# A nanobody against a MoaD/ThiS family protein

The binder covers a stretch of β-strands and adjoining loops on a MoaD/ThiS family protein. The surface is largely hydrophobic, bordered by charged side chains and the glycine-rich C-terminal tail.

Target: MRVELFGMARALAGTATVEIRADGALTYAEFVRALADAIPSMVPGVIAPSRDALVEPNLVLLDGRRAPREGERFGDGDRPCVLFLASGG

Starting nanobody: QVQLVESGGGLVRPGGSLRLSCAASGSVRFIDTMGWYRQAPGKQRELVARINILGKIKYADSVKGRFTISRDNAKNAVYLQMNSLKPEDTAVYYCNARTILDPGEQYWGQGTQVTVSS

A model of the two together, with the target as the first chain:
């Protein structure tokens, strides 16, 4: 699964995109764990020490338009990205 | 670049209702906030309502309980339901959008006239 990275996530990863291991579509928590496995340097600044959530106000957007819904599974076709939401939450 | 097009303005009597619509087109990825501002003759432009990409809403005190903002992220559209309209609501209403990646970058529509008069 290809993931676009912006802000602190990009800085800590040292790249604008990363390939993470996925067996099909992932939930949010599965996605964050796979991201932590691929880029340990994101812990704890972008990824919580639990490795199942991002540290606010970092978030996942699909197609740069919306956050995943509760329990939703998403994959490459959804264009997932990690970015910093300046408006807070 | 983002283009914003408003619709739904018009003339209405006091106590009436209008629904404004705004559609975004162009580079519509990474729009964070969308909202409505208004400007009456001789007054400064003021916030009416805004909603961020996560659905967090703010209203001006003068419109709370009368106006409802909503957003359709799939259509890149924002709506303003205006109920119990007063003559004081008469203004040009502007759609606004702010991007995630450049928080200072804003886009404005051309405005739609709302007139509340007997």

The structures and effects described here are computed by a prediction model, not measured, and real binding may differ. Numbering runs sequentially along each chain, without an antibody scheme. Swapped residues belong to the binder and their contact partners to the target. Each variant is built on and compared with the incumbent, the best design so far.

## Isoleucine 53 to aspartate, isoleucine 100 to tyrosine

Ile53 in CDR2 lies against Leu61, Arg65, Arg66 and Leu85, while Ile100 in CDR3 touches Leu83 and Leu85. Predicted affinity is far lower, and the model cannot place the binder reliably. A charge among leucines and a bulky ring could each be responsible.

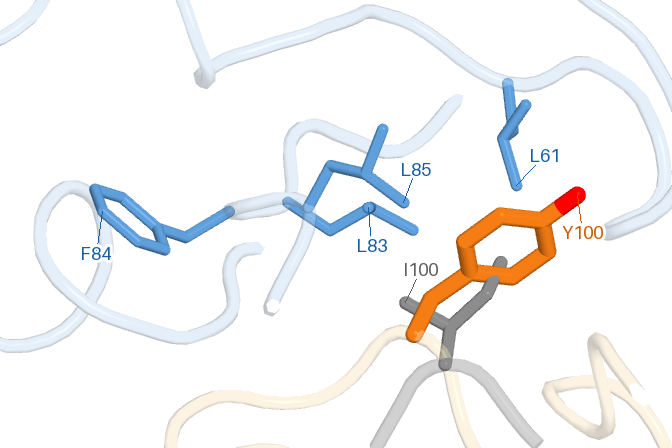
Isoleucine 100 to tyrosine near Leu61, Leu83, Phe84 and Leu85, with the old side chain gray, the new one orange and target residues blue. Dashes in these pictures mark polar contacts in a single prediction; the text counts only contacts that most of the models share.

## Phenylalanine 30 to lysine

Phe30 in CDR1 nestles against Phe6, Gly64 and Leu83, and its backbone hydrogen-bonds to that of Gly64. This variant underperforms in silico, with no dependable binding mode. Lysine probably makes a poor substitute for a ring in such greasy surroundings.

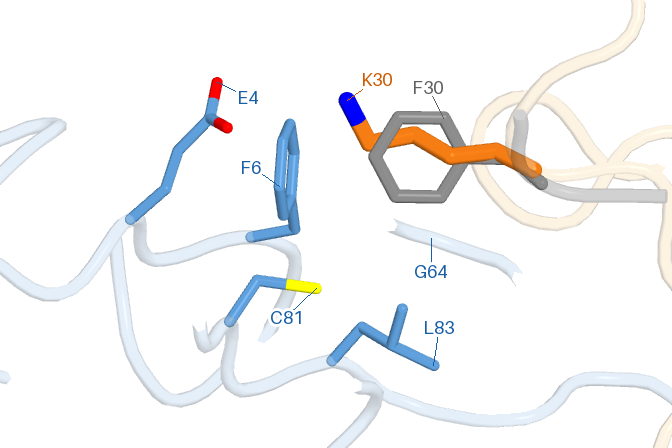
Phenylalanine 30 to lysine, with Phe6, Gly64, Cys81 and Leu83.

## Phenylalanine 30 to threonine, aspartate 32 to asparagine

The Phe30 ring, with its partners Phe6, Gly64 and Leu83, goes together with Asp32, which touches Leu85 and hydrogen-bonds to Ser87. The pair is predicted to be strongly deleterious, and the binder's placement becomes uncertain. Threonine likely leaves the ring's space unfilled, though the lost charge may also matter.

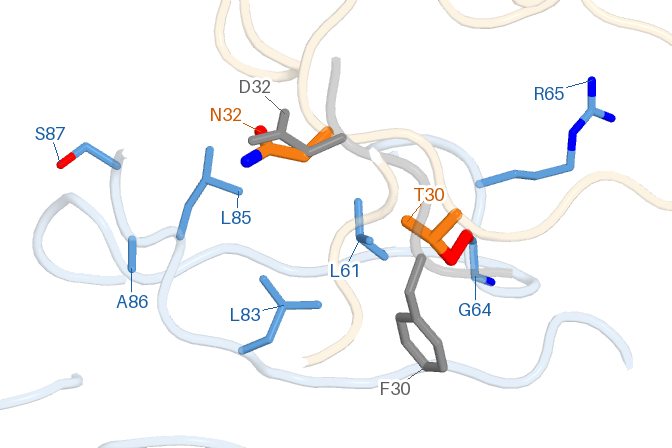
Phenylalanine 30 to threonine and aspartate 32 to asparagine, near Gly64, Leu83, Leu85 and Ser87.

## Valine 28 to leucine, leucine 54 to valine

Val28 in CDR1 grazes Arg65, and Leu54 in CDR2 rests on Leu59 and Leu85. The variant comes out ahead in the prediction and becomes the incumbent. The backbone of Leu28 hydrogen-bonds to Arg65, while Val54 keeps only Leu85. The binder's Arg29 loses its salt bridge to Glu4 and its packing with Asp63 and Arg79. CDR1 may be settling differently, but neither swap can be credited alone.

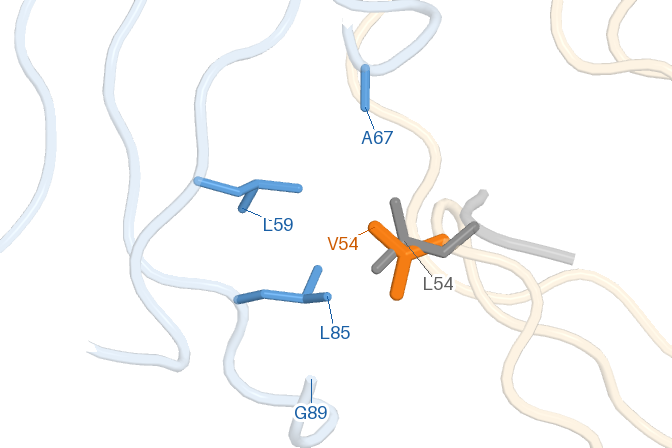
Leucine 54 to valine, with Leu59, Ala67, Leu85 and Gly89.

## Leucine 101 to phenylalanine, aspartate 102 to asparagine

In CDR3, Leu101 touches Phe6, and Asp102 has no lasting partner. The result is a better predicted binder, so both swaps stay. Phe101 still meets Phe6, and Asn102 remains free. Ring-to-ring packing is a plausible gain, though removing a charge could contribute.

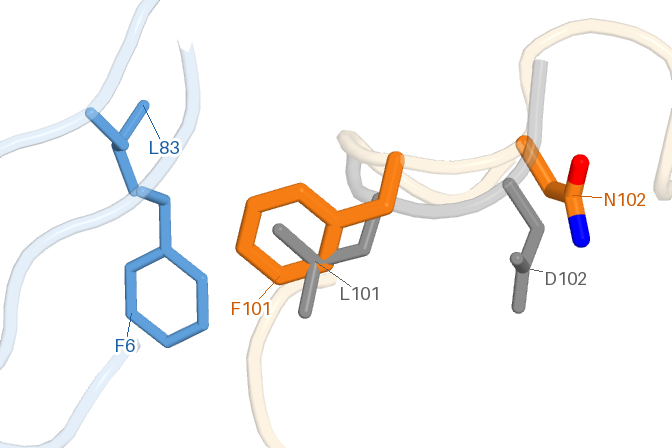
Leucine 101 to phenylalanine and aspartate 102 to asparagine, with Phe6 and Leu83.

## Leucine 28 to aspartate, asparagine 52 to leucine

Leu28 only brushes Arg65 in the incumbent, and Asn52 in CDR2 hydrogen-bonds to Ser87. The combination is predicted to be neutral and is not kept. Asp28 forms a salt bridge with Arg65, the binder's Arg29 regains Glu4, and Leu52 skims Ser87 and Gly88. The binder's Val54 loses Leu85, and its Ala74 loses a backbone hydrogen bond to Arg65, so gains and losses may cancel.

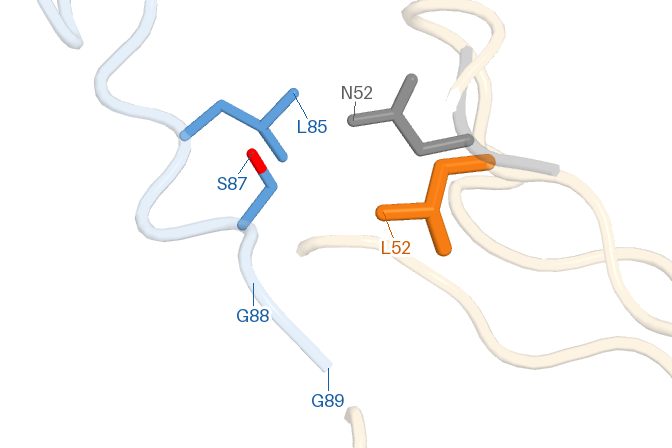
Asparagine 52 to leucine, with Leu85, Ser87, Gly88 and Gly89.

## Threonine 99 to glycine

Thr99 in CDR3 makes no consistent contact with the target. Predicted affinity is higher, and this variant takes over as incumbent. Gly99 finds no partner either, so contacts do not explain the gain. Glycine's backbone freedom might help the loop position its neighbors, Ile100 and Phe101.

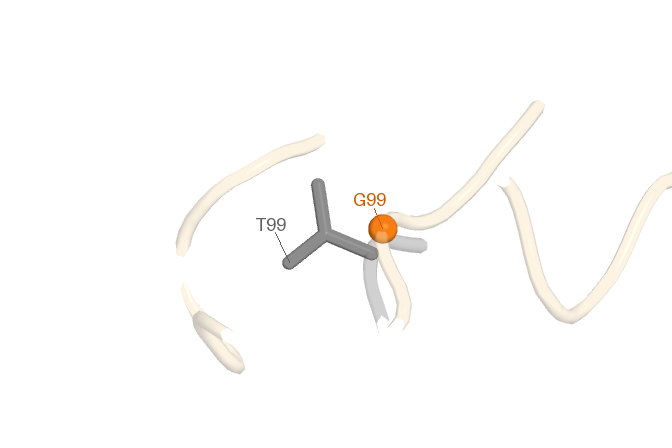
Threonine 99 to glycine, with no target residue close enough to draw.

## Phenylalanine 101 to tyrosine

Phe101 now reaches both Phe6 and Leu83. Tyrosine falls behind in the prediction. It holds Phe6 but loses Leu83, perhaps because the hydroxyl pushes the ring away from a nonpolar spot.

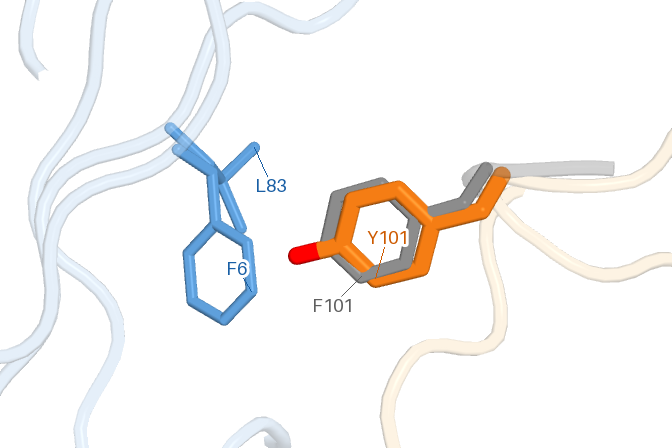
Phenylalanine 101 to tyrosine, with Phe6 and Leu83.

## Valine 54 to leucine, phenylalanine 101 to leucine

Val54 touches Leu85, and Phe101 spans Phe6 and Leu83. Restoring both starting leucines gives a poorer predicted binder. Leu54 reaches Leu59, Leu85 and Gly89, and the binder's Arg29 and Asp32 add contacts with Arg65 and the Ser87 backbone, respectively. Leu101 misses Leu83, however, which may outweigh those additions.

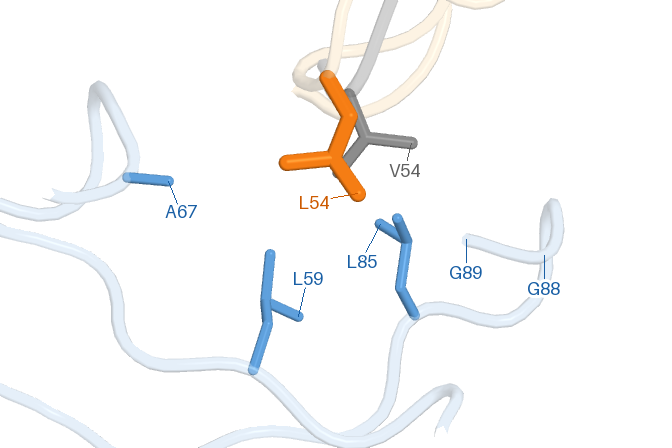
Valine 54 to leucine, with Leu59, Leu85, Gly88 and Gly89.

## Serine 27 to asparagine, isoleucine 100 to tyrosine

Ser27 in CDR1 lightly touches Arg65, and Ile100 sits on Leu83. The variant underperforms badly in silico. Asn27 has no steady partner, while Tyr100 spreads over Leu83, Phe84 and Leu85 and hydrogen-bonds to the Phe84 backbone. The binder's Arg29 regains Glu4, but its Asp32, Ala74 and Phe101 lose Leu85, Arg65 and Leu83, respectively. Tyrosine may crowd its neighbors, consistent with its earlier showing, although it is never tested alone.

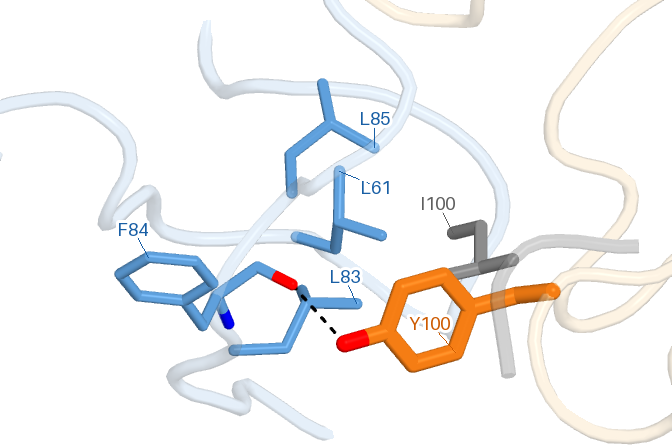
Isoleucine 100 to tyrosine, with Leu61, Leu83, Phe84 and Leu85.

## Phenylalanine 101 to leucine

Here only Phe101, lying against Phe6 and Leu83, changes. The swap is predicted to be deleterious. Leucine again keeps Phe6 without Leu83, while the binder's Arg29 picks up Arg65. This isolates a preference for phenylalanine, probably reflecting its reach, and could by itself account for the setback with both leucines restored.

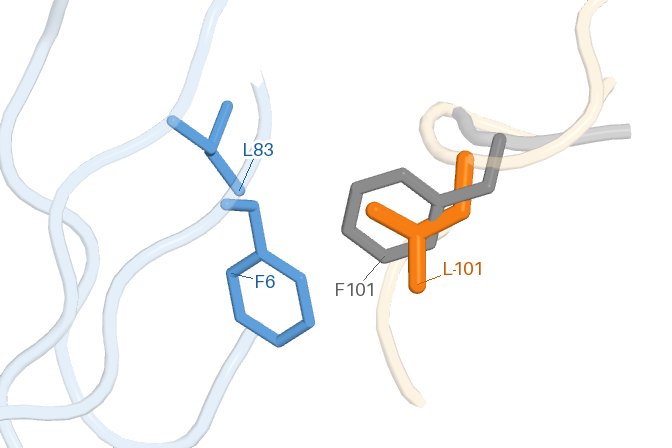
Phenylalanine 101 to leucine, with Phe6 and Leu83.

## Arginine 29 to aspartate, asparagine 52 to histidine

Arg29 in CDR1 packs against Asp63 and Gly64, holds Asp63 by a salt bridge and a hydrogen bond to its backbone, and sits near the like-charged Arg79. Asn52 bonds to Ser87. Changing both leaves the variant far behind in the prediction. Asp29 keeps Gly64 and pairs with Arg65 and Arg79, and the binder's Phe30 gains Leu61. His52 moves onto Leu85, which the binder's Asp32 and Val54 both lose. That displacement may be the cost, but the swaps are not separated.

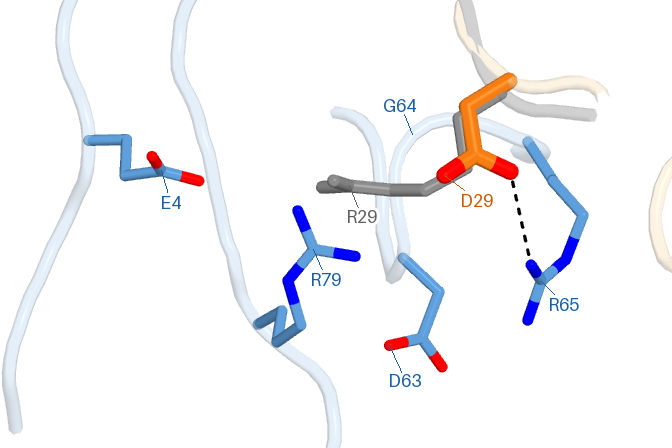
Arginine 29 to aspartate, with Asp63, Gly64, Arg65 and Arg79.

## Asparagine 52 to isoleucine

Asn52, the hydrogen-bond partner of Ser87, now changes alone. Predicted affinity is about the same, and the incumbent stands. Ile52 makes only glancing contact with Ser87 and Gly88, suggesting that this hydrogen bond is dispensable.

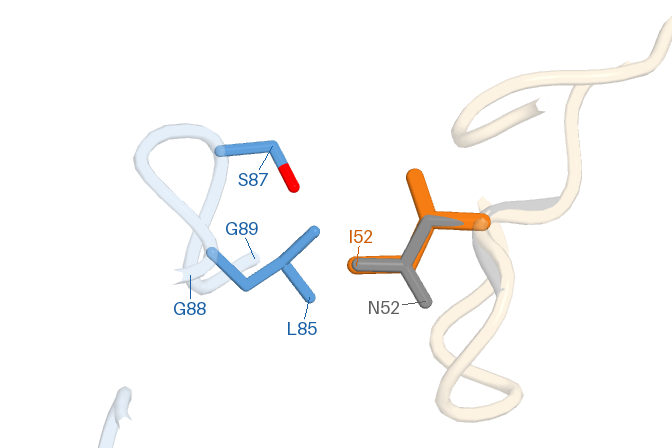
Asparagine 52 to isoleucine, with Leu85, Ser87, Gly88 and Gly89.

## Phenylalanine 30 to leucine, aspartate 32 to serine

Phe30 lies among Phe6, Gly64, Cys81 and Leu83, and Asp32 engages Leu85 and Ser87. This is a much poorer predicted binder, for which no convincing arrangement emerges. Hydrophobicity alone may not suffice at position 30, although serine could share the blame.

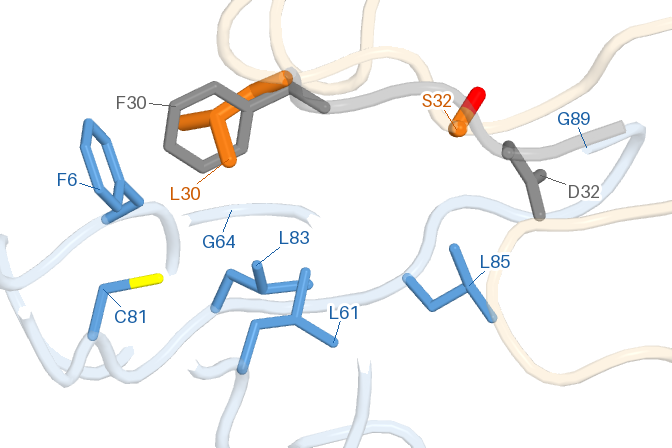
Phenylalanine 30 to leucine and aspartate 32 to serine, near Phe6, Gly64, Leu83 and Leu85.

## Arginine 29 to threonine, phenylalanine 30 to isoleucine

Arg29 grips Asp63 and touches Gly64, while Phe30 occupies the patch around Phe6 and Leu83. Predicted affinity drops sharply. Thr29 loses steady contact, Ile30 retains only Gly64, and the binder's Phe101 slips off Leu83. Shorter, β-branched side chains seem unable to fill this part of the interface.

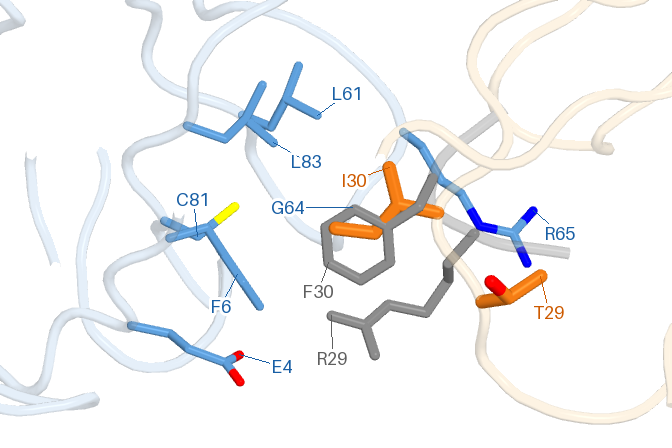
Phenylalanine 30 to isoleucine and arginine 29 to threonine, near Phe6, Gly64, Cys81 and Leu83.

## Leucine 28 to phenylalanine, aspartate 32 to leucine

Leu28 skims Arg65, and Asp32 contacts Leu85 and Ser87. Together the swaps are predicted to be highly deleterious. Phe28 finds no partner, Leu32 settles on Leu83 and Leu85, and the binder shifts. Its Asn52 and Ile100 gain Leu85 and Phe6, respectively, but its Arg29 trades the bonds to Asp63 for Glu4, and its Phe30 loses the backbone bond to Gly64. The new packing apparently cannot make up for dislodging CDR1.

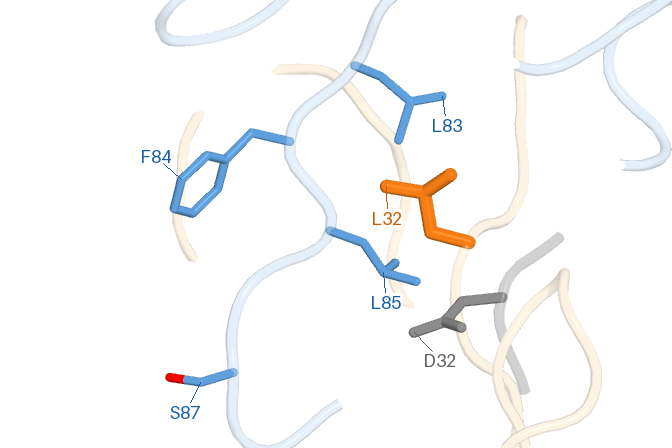
Aspartate 32 to leucine, with Leu83, Phe84, Leu85 and Ser87.

## Valine 54 to tyrosine

Val54 rests on Leu85 alone. Tyrosine underperforms by a wide margin in silico. It touches both Leu59 and Leu85, as leucine does, so the contacts do not explain the loss. The ring may simply be too bulky here.

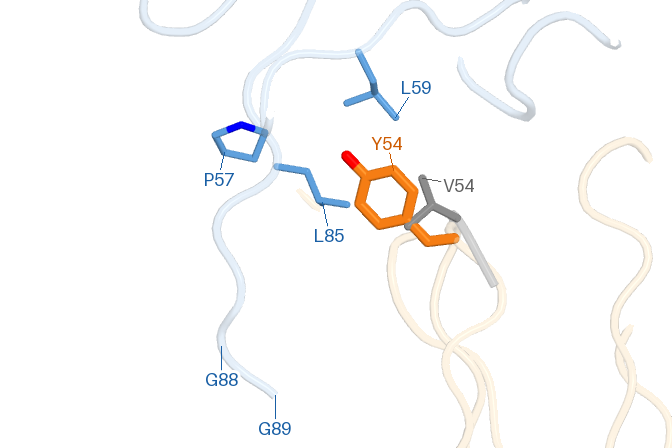
Valine 54 to tyrosine, with Pro57, Leu59, Leu85 and Gly89.

## Arginine 29 to tyrosine

Arg29 bonds to Asp63 and lies along Gly64, close to Arg79. The swap is predicted to be neutral and is not adopted. Tyr29 covers Asp63, Gly64 and Arg65, and the binder's Phe30 gains Leu61. Extra packing and relief from Arg79's repulsion may offset the lost salt bridge.

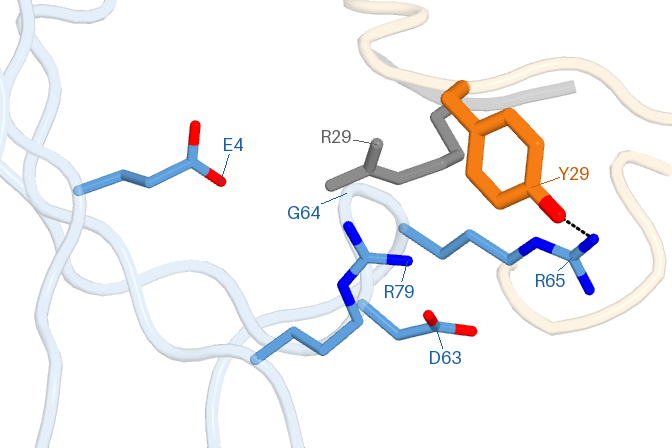
Arginine 29 to tyrosine, with Asp63, Gly64, Arg65 and Arg79.

## What this target wants from a binder

The best design carries valine 28 to leucine, leucine 54 to valine, threonine 99 to glycine, leucine 101 to phenylalanine and aspartate 102 to asparagine. It is a far better predicted binder than the start, with a moderately confident interface.

Final nanobody: QVQLVESGGGLVRPGGSLRLSCAASGSLRFIDTMGWYRQAPGKQRELVARINIVGKIKYADSVKGRFTISRDNAKNAVYLQMNSLKPEDTAVYYCNARGIFNPGEQYWGQGTQVTVSS

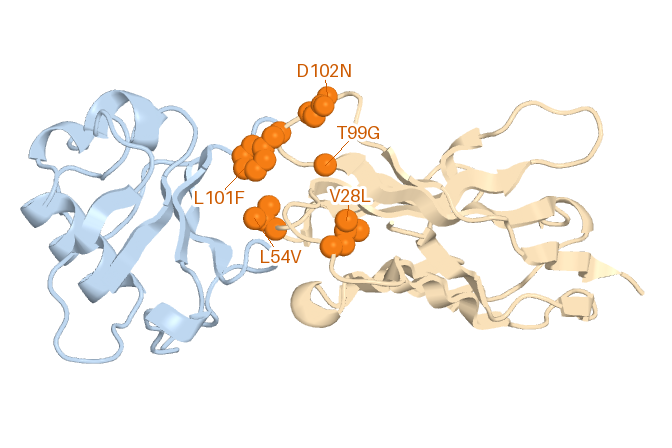
The final complex, with the target pale blue, the binder pale orange and side chains that differ from the start as orange spheres.

The predictions favor phenylalanines at binder positions 30 and 101, both against the target's Phe6 and Leu83, with position 30 also bonded to the Gly64 backbone. They favor compact aliphatic side chains at 53, 54 and 100 over the target's Leu61, Leu85 and Leu83, and glycine at 99. The binder's Asp32 looks worth keeping beside the target's Ser87, though it is never changed alone.

The edges are more forgiving: binder position 29 accepts arginine or tyrosine, and 52 accepts asparagine or isoleucine. The predictions argue against replacing the binder's Phe30, against tyrosine at 54, 101 and probably 100, and against adding salt bridges at the expense of the hydrophobic center.